The binder covers a largely hydrophobic stretch of strands on its target, a VOC family protein from unclassified Methanomassiliicoccales, along with neighbouring loops that carry several acidic side chains. The binder is a nanobody, numbered sequentially along its chain rather than by an antibody scheme. All structures and binding outcomes here are computed predictions, not measurements.

Target: MDKVRAFDIPVDDMERAKNFYRSVFGWKIIPVPGSGGDFHAANTAPVDENGEVMIPGAINGGFYKRGTHGLEGTFLEIEVESVDECLKRVVSEGGEIIRPKNPILDIAFFSVVRDSEGNVLGLWENIEG

Starting nanobody: EVQLVESGGGLVQAGGSLRLSCAASGFTLSDFPTYWYRQAPGKEREWVAAISSDGSTKYADSVKGRFTISRDNSKNTVYLQMNSLKPEDTAVYYCNVRVVPSILGPYDYWGQGTQVTVSS

Backbone model:
């Protein structure tokens, strides 16, 4: 069973979004260095020394500038055993590949897809290491 | 500009001590976990210690009880206190901050490293 790993929320005005989510939900929102302010980490729960979410069932995510890579909406990231095999099933079941398999550093592969309903999803495969 | 700069390395006799520093600029270290790694000649880079944003620490078995990682937020600096040094600790030591909140925002920051040489 593949789990939800993260979320991505688009913003038009980063400061306005930060104020909203801090005030309404108490989230910790942190600019990611080197992003020019266009991406922020959004923590709903603390992370440990390995960067893993410490509260069972909680997920963390990010705020991204709307339009990045053509992406416009809030989407979930699904952790899968194999991006390659998952993409075959996505296409077979009426989905579509938006961004093909690519590496994230030396820790993961990712892809972006559209489900049968037109919703965007991210896929994440850990690299065993 | 984001930078991590290590310092404090040098030549030391076995049984001695060194304190390494990793000074950050362009961001706040306490917002992310910080790691120390080391790489001996001809070996793979290995993890040594970590300090989380809340201050929790973790160590590799090979250095437990001898090394202490700490952070001074007022100086935006992480330290590695290395005691009871052994020749096997000889390596280039790197500090690292890795930020991967989602598929859209991965980034990996490394310093240039500082050489530690432990003579017998």
């Amino acid at each position: 069973m593949d789990k939800v790993r993260a979320f991505d929320i688009p913003v038009d005005d980063m400061e306005r979004a930060k104020n909203f989510y801090r005030s309404v939900f108490g989230w910790k929102i942190i600019p990611v260095p080197g992003s020019g302010g266009d991406f922020h980490a959004a923590n709903t729960a603390p992370v440990d020394e390995n960067g893993e979410v410490m509260i069972p069932g909680a997920i963390n995510g990010g705020f991204y500038k709307r339009g990045t890579h053509g992406l416009e909406g809030t989407f979930l990231e699904i952790e899968v055993e194999s991006v390659d095999e998952c993409l075959k099933r996505v296409v077979s079941e009426g989905g579509e590949i938006i961004r093909p398999k690519n590496p994230i550093l030396d820790i993961a592969f990712f892809s972006v897809v559209r489900d049968s309903e037109g919703n965007v999803l991210g896929l994440w495969e850990n690299i065993e290491g | 500009e984001v930078q991590l700069v290590e310092s404090g390395g040098g030549l030391v006799q076995a049984g001695g001590s060194l304190r390494l520093s990793c000074a950050a600029s362009g961001f706040t270290l306490s917002d992310f976990p910080t790691y120390w790694y080391r790489q001996a000649p001809g070996k793979e880079r290995e993890w040594v210690a970590a300090i989380s944003s809340d201050g929790s620490t973790k160590y590799a078995d090979s250095v437990k009880g001898r090394f202490t990682i700490s952070r001074d937020n007022s100086k935006n600096t992480v330290y590695l206190q290395m005691n009871s040094l052994k020749p096997e600790d000889t390596a280039v030591y790197y500090c690292n901050v890795r930020v991967v909140p989602s598929i859209l925002g991965p980034y990996d920051y490394w310093g240039q490293g500082t050489q530690v040489t432990v003579s017998s």

At the start, CDR3 supplies most of the interface, laying Val99 through Leu104 across the target's strands and their edges. CDR1 meets target Ile30 and Pro33, while binder Tyr35 and CDR2 gather around target Glu49. Each round makes substitutions in the incumbent, the best design so far, and is compared with it.

## Round 1

S52M/S102F is predicted to be severely damaging, and the model cannot place the variant reliably. Binder Ser52 had rested against target Glu49, and Ser102 had hydrogen-bonded to target Asp8. Phenylalanine cannot make that side-chain bond and needs far more room, a plausible cause, although Met52 may contribute.

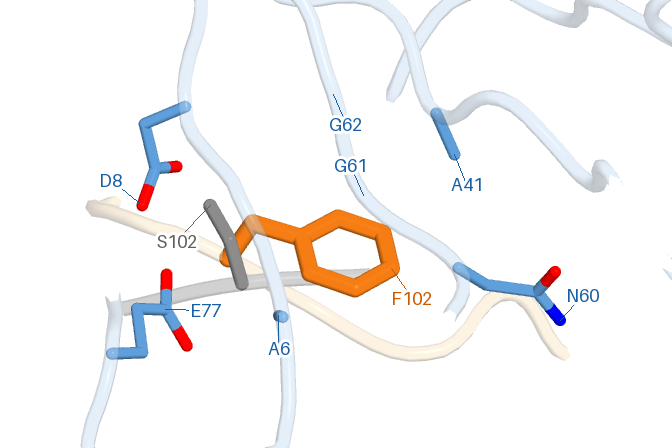
S102F near target Asp8, Ala41 and Glu77, with the old side chain gray, the new one orange and target residues blue. Dashes in these pictures mark polar contacts in a single prediction; the description keeps to bonds found in a majority of the models.

## Round 2

With L104Y, predicted affinity is far lower. Binder Leu104 sits among target Asp8, Phe39, Tyr64, Leu71 and Phe75, and no dependable complex emerges with tyrosine. This mostly hydrophobic pocket probably cannot accommodate a long, rigid ring with a polar tip.

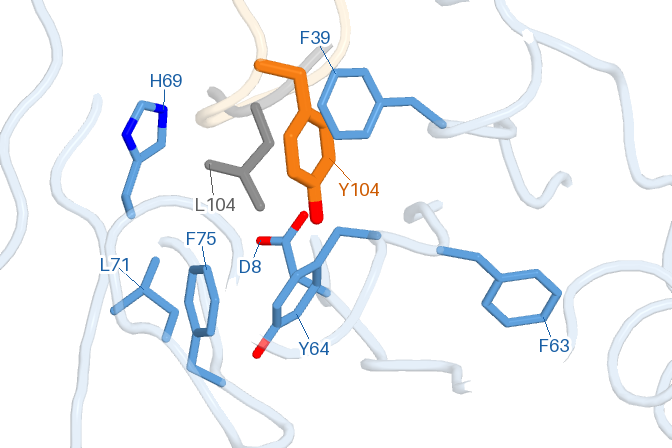
L104Y among target Phe39, Tyr64, Leu71 and Phe75.

## Round 3

D54S/V99L underperforms badly in silico, leaving the binding mode uncertain. Binder Asp54, in CDR2, has no consistent contact with the target, whereas Val99 lies against target Val32. Suspicion falls on position 99, though this pair cannot separate the two.

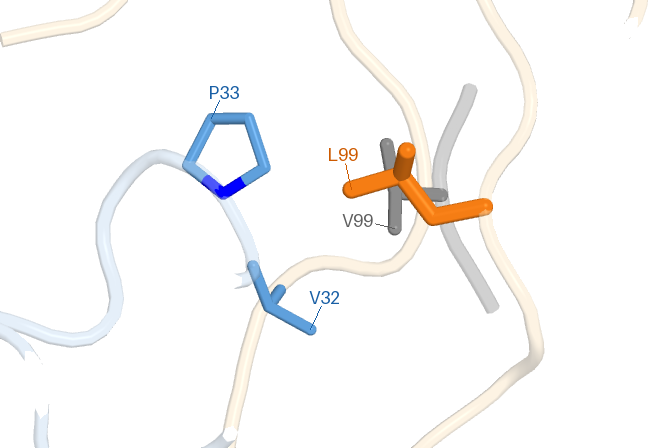
V99L beside target Val32 and Pro33.

## Round 4

V99L alone is predicted to impair binding severely, again without a reliable complex. It therefore suffices to explain the previous round. Leucine is hydrophobic like valine but branches farther from the backbone, so the spot beside target Val32 may be selective about shape.

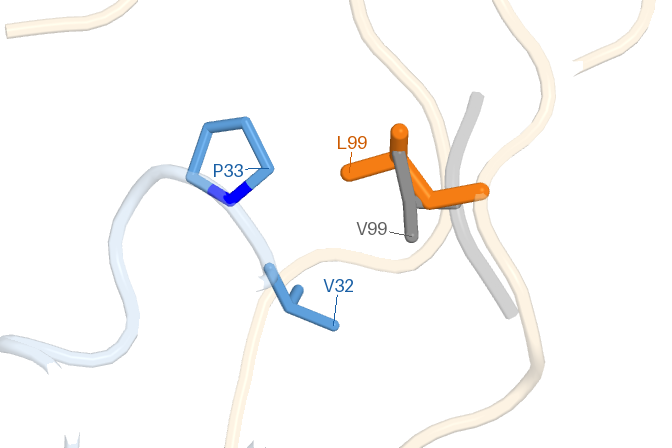
V99L with target Val32 and Pro33.

## Round 5

F32W/I103A is predicted to be advantageous and becomes the incumbent. In CDR1, Trp32 keeps the phenylalanine's contacts with target Ile30 and Pro33, and its broader ring also reaches Val32 and Ala41. In CDR3, Ala103 stops packing against target Glu77 but keeps its backbone hydrogen bond to that residue, and still touches target Ile104, Phe110 and Trp124.

Binder Arg98 now meets target Ile107 and binder Pro101 meets target Val32, while binder Tyr109 loses its hydrogen bond to the target's Gly34 backbone. Wider hydrophobic coverage and less crowding near Glu77 could both help; neither substitution is isolated.

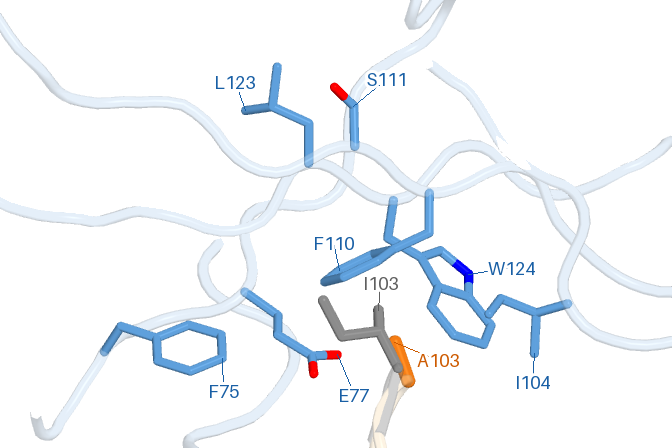
I103A among target Glu77, Ile104, Phe110 and Trp124.

## Round 6

Predicted affinity falls steeply with W32F/L104Y, and no trustworthy structure results. The pair removes the tryptophan that reaches target Val32 and Ala41 and puts tyrosine into the leucine's pocket. Since L104Y was damaging alone, the loss says little about the reversion.

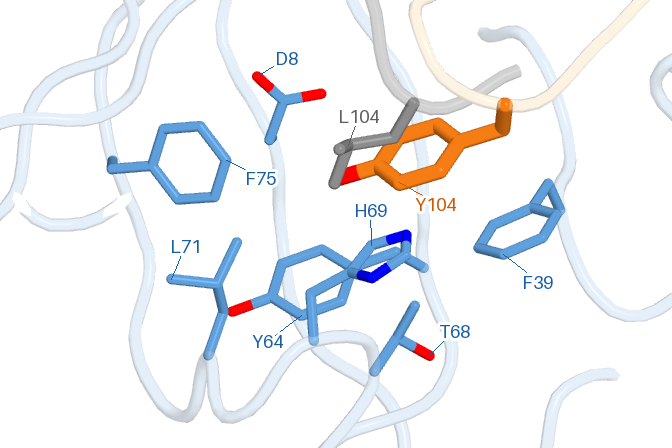
L104Y near target Phe39, Tyr64, His69 and Phe75.

## Round 7

V99I/L104Y is predicted to be heavily damaging, with no well-defined complex. The substitutions alter the binder's contacts with target Val32 and with the pocket around target Phe39 and Tyr64. Tyr104 is again the likely cause, leaving isoleucine at 99 unjudged.

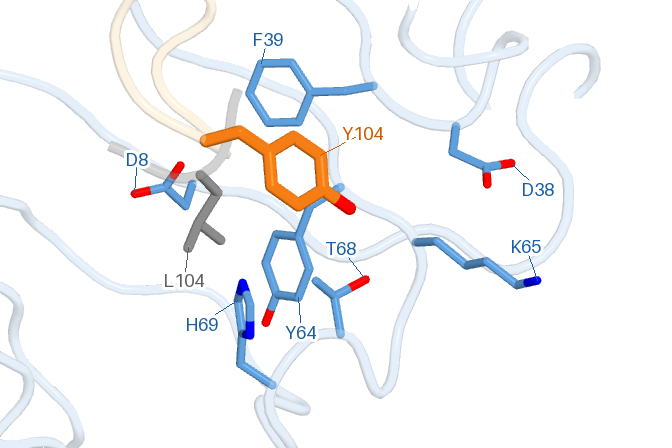
L104Y laid onto the earlier design's pose, near target Asp8, Phe39 and Tyr64.

## Round 8

K58Q/S102K underperforms by a wide margin in silico and cannot be positioned with confidence. Binder Lys58 had lain against target Glu49, and glutamine removes its positive charge. Lysine at 102 might seem a match for target Asp8, but is much longer than the hydrogen-bonding serine. Together with round 1, this suggests limited room there, although both rounds include another substitution.

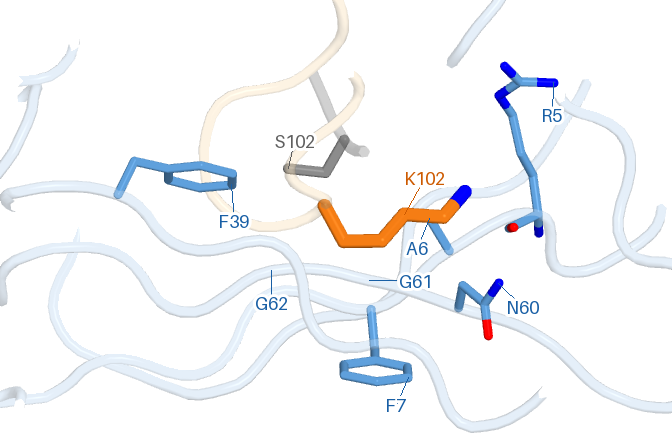
S102K laid onto the earlier design's pose, near target Ala6, Phe7 and Phe39.

## Round 9

S52A/G105A is predicted to be tolerated, without a clear gain, so the incumbent stays. Binder Ala52 touches target Asp48 as well as Glu49, and Ala105 rests on target Val32 and Phe39, which glycine only grazed. Binder Val99 gains target Pro33, but Pro101 loses target Phe39 and binder Asp108 approaches the similarly charged target Asp106. These shifts may cancel out.

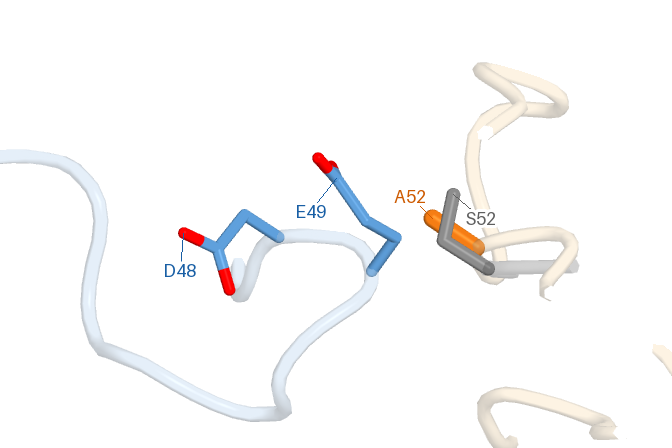
S52A beside target Asp48 and Glu49.

## Round 10

V99I/P106A is predicted to improve binding, and both substitutions are carried forward. Binder Ile99 spans target Val32 and Pro33, where valine touched only Val32. Isoleucine adds reach while keeping valine's branching near the backbone, which may distinguish it from leucine.

Binder Ala106 keeps the proline's contact with target Leu105 but gives up target Ile104, and may let CDR3 settle differently. The gain belongs to the pair, and comes despite binder Pro101 leaving target Val32 and binder Asp108 nearing target Asp106.

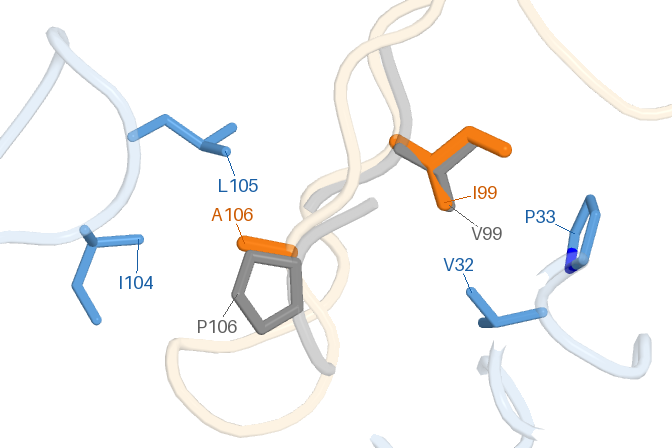
V99I and P106A with target Val32, Pro33, Ile104 and Leu105.

## Round 11

Predicted affinity is lower for S52G/I99K. Binder Lys99 leaves target Val32 and Pro33 and merely brushes Asn43 and Val47, while Gly52 loses most of the serine's contact with target Asp48 and Glu49. Binder Tyr107 shifts from target Gly34 and Ser35 to Pro33. Lost hydrophobic packing probably outweighs a new hydrogen bond from binder Ser56 to target Glu49.

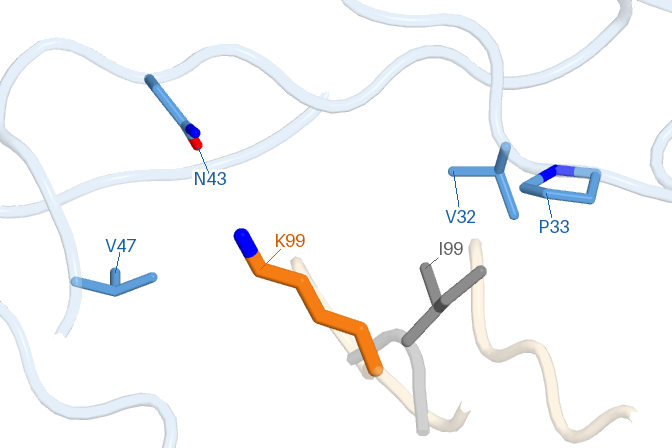
I99K with target Val32, Pro33, Asn43 and Val47.

## Round 12

S52N/D108W is predicted to impair binding sharply. The local contacts look attractive: binder Asn52 hydrogen-bonds to the backbone and side chain of target Glu49, while Trp108 removes the charge clash with target Asp106 and lies on target Leu105 and Ile107. However, CDR1 shifts, with binder Phe27, Asp31 and Trp32 losing target Pro33, Ile30 and Val32 respectively. Its new contacts with target Ile30 and Lys28 apparently do not compensate.

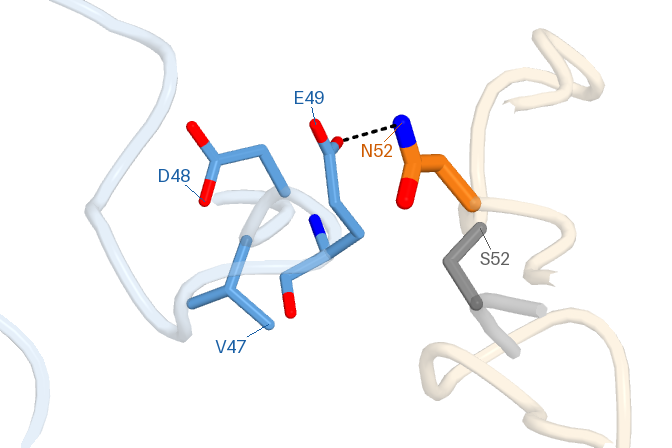
S52N beside target Val47, Asp48 and Glu49.

## Round 13

S52A alone performs on a par with the incumbent in silico and is not kept. The alanine still touches target Glu49 but loses Asp48, suggesting that the serine hydroxyl contributes little.

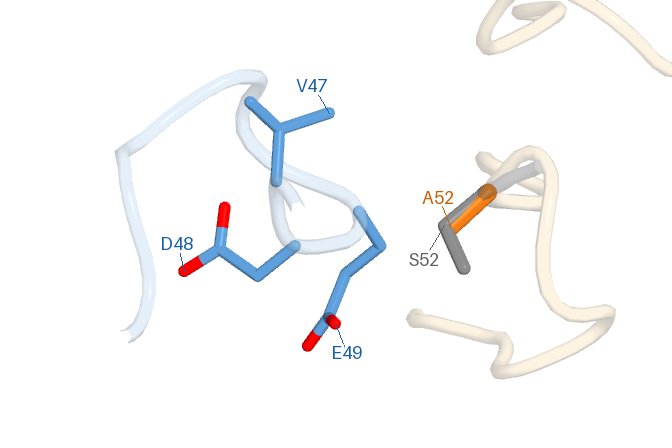
S52A near target Val47, Asp48 and Glu49.

## Round 14

Y107M leaves predicted affinity essentially unchanged, so tyrosine stays. Binder Met107 retains target Val32 but not Gly34 or Ser35. The ring's contacts with that target loop appear dispensable.

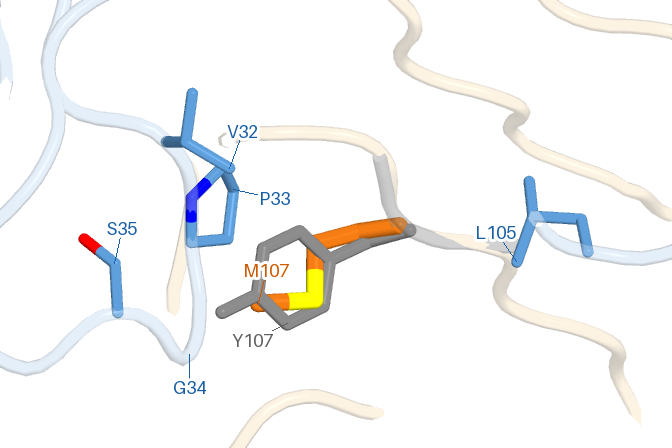
Y107M near target Val32, Gly34 and Ser35.

## Round 15

V100L/A106I underperforms in silico. Binder Leu100 keeps target Ile107 but loses Trp124. Binder Ile106 adds target Ile104 to its Leu105 contact, while binder Ala103 loses that same Ile104. The larger side chains may nudge CDR3 out of place, though their effects cannot be separated.

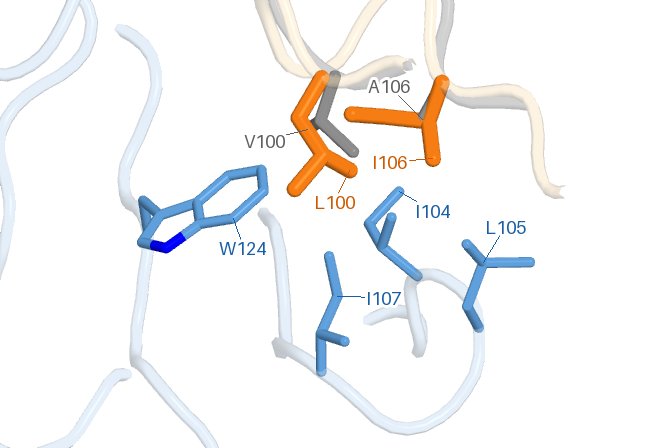
V100L and A106I with target Ile104, Leu105, Ile107 and Trp124.

## Round 16

Y35S/S52N is predicted to be tolerated but no better, and the incumbent stands. Binder Ser35 loses the tyrosine's hydrogen bond to the target's Glu49 backbone. Binder Asn52 bonds to that backbone instead, and the binder's Pro33 settles against target Val47, Asp48 and Glu49, perhaps compensating. Asparagine's acceptability here points toward Trp108 as the problem in round 12.

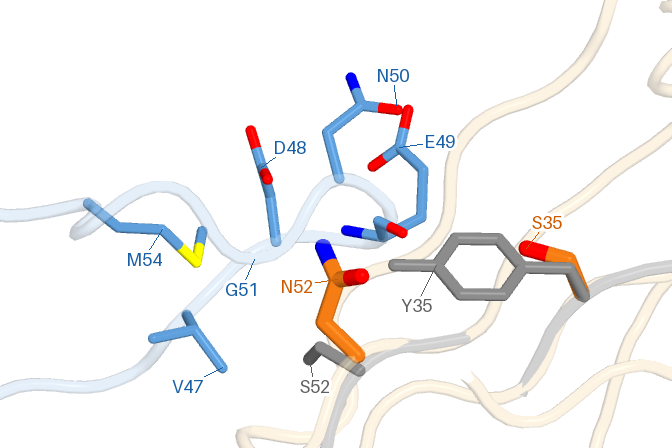
Y35S and S52N with target Val47, Asp48, Glu49 and Asn50.

## Round 17

S52R/K58R is predicted to be damaging. Both binder arginines form salt bridges with target Glu49, which serine and lysine only packed against, so the contacts do not explain the loss. Crowding bulky positive groups around one acidic side chain may cost more than it returns.

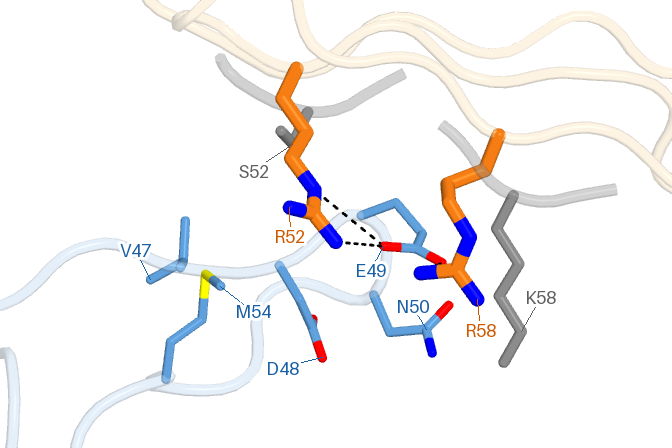
S52R and K58R around target Asp48 and Glu49.

## Round 18

Y35R outperforms the incumbent in silico and replaces it. Binder Arg35 gives up the tyrosine's hydrogen bond to the target's Glu49 backbone and only skims Glu49 and Asn50. The new contacts are its neighbours': binder Lys58 forms a salt bridge with target Glu49, and binder Pro33 packs against that residue. The benefit may be indirect, or may reflect added positive charge near an acidic loop.

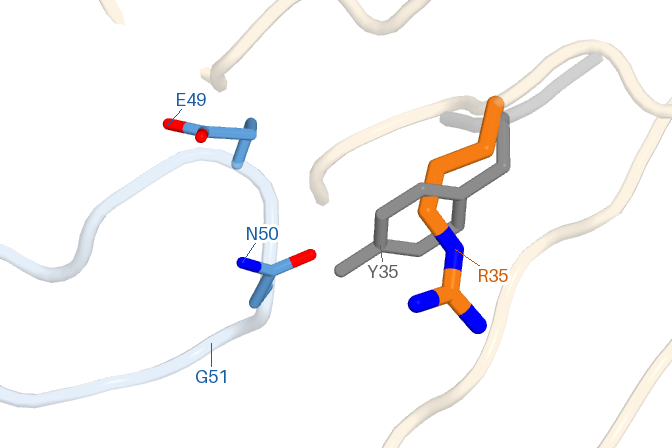
Y35R near target Glu49, Asn50 and Gly51.

## The resulting design

The best design carries F32W/Y35R/V99I/I103A/P106A. Its predicted affinity is far higher than that of the starting nanobody, and its interface is modelled with confidence.

Final nanobody: EVQLVESGGGLVQAGGSLRLSCAASGFTLSDWPTRWYRQAPGKEREWVAAISSDGSTKYADSVKGRFTISRDNSKNTVYLQMNSLKPEDTAVYYCNVRIVPSALGAYDYWGQGTQVTVSS

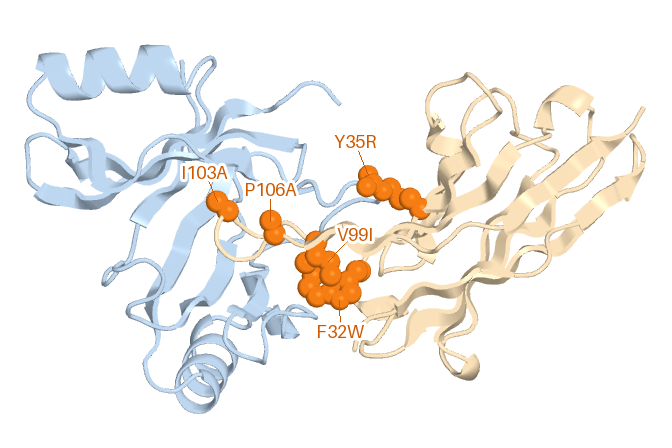
The whole final complex, with the target pale blue, the binder pale orange and side chains that differ from the start as orange spheres.

## What the target wants

The predictions favor a closely fitted CDR3. Binder Leu104 fills the pocket of target Phe39, Tyr64, Leu71 and Phe75, and Val100 covers target Ile107 and Trp124. Position 102 appears to want a small hydrogen-bonding partner for target Asp8. Alanine suffices at 103, where the backbone bonds to target Glu77, and at 106. Binder Arg98 keeps its salt bridge with target Asp106.

The target's Ile30, Val32 and Pro33 patch favors hydrophobic cover, supplied by a broad aromatic ring at binder position 32 and a beta-branched side chain at 99, though tryptophan and isoleucine each arrived with another substitution. Around target Glu49, the modelled preference is Arg35 with Lys58 and a modest side chain at 52.

The clearest things to avoid are tyrosine at 104 and leucine at 99, each predicted to be severely damaging alone. Paired substitutions also caution against bulk at 102, lysine at 99, tryptophan at 108, enlarging 100 and 106 together, and arginines at both 52 and 58. Extra hydrogen bonds or salt bridges do not by themselves ensure higher predicted affinity on this surface.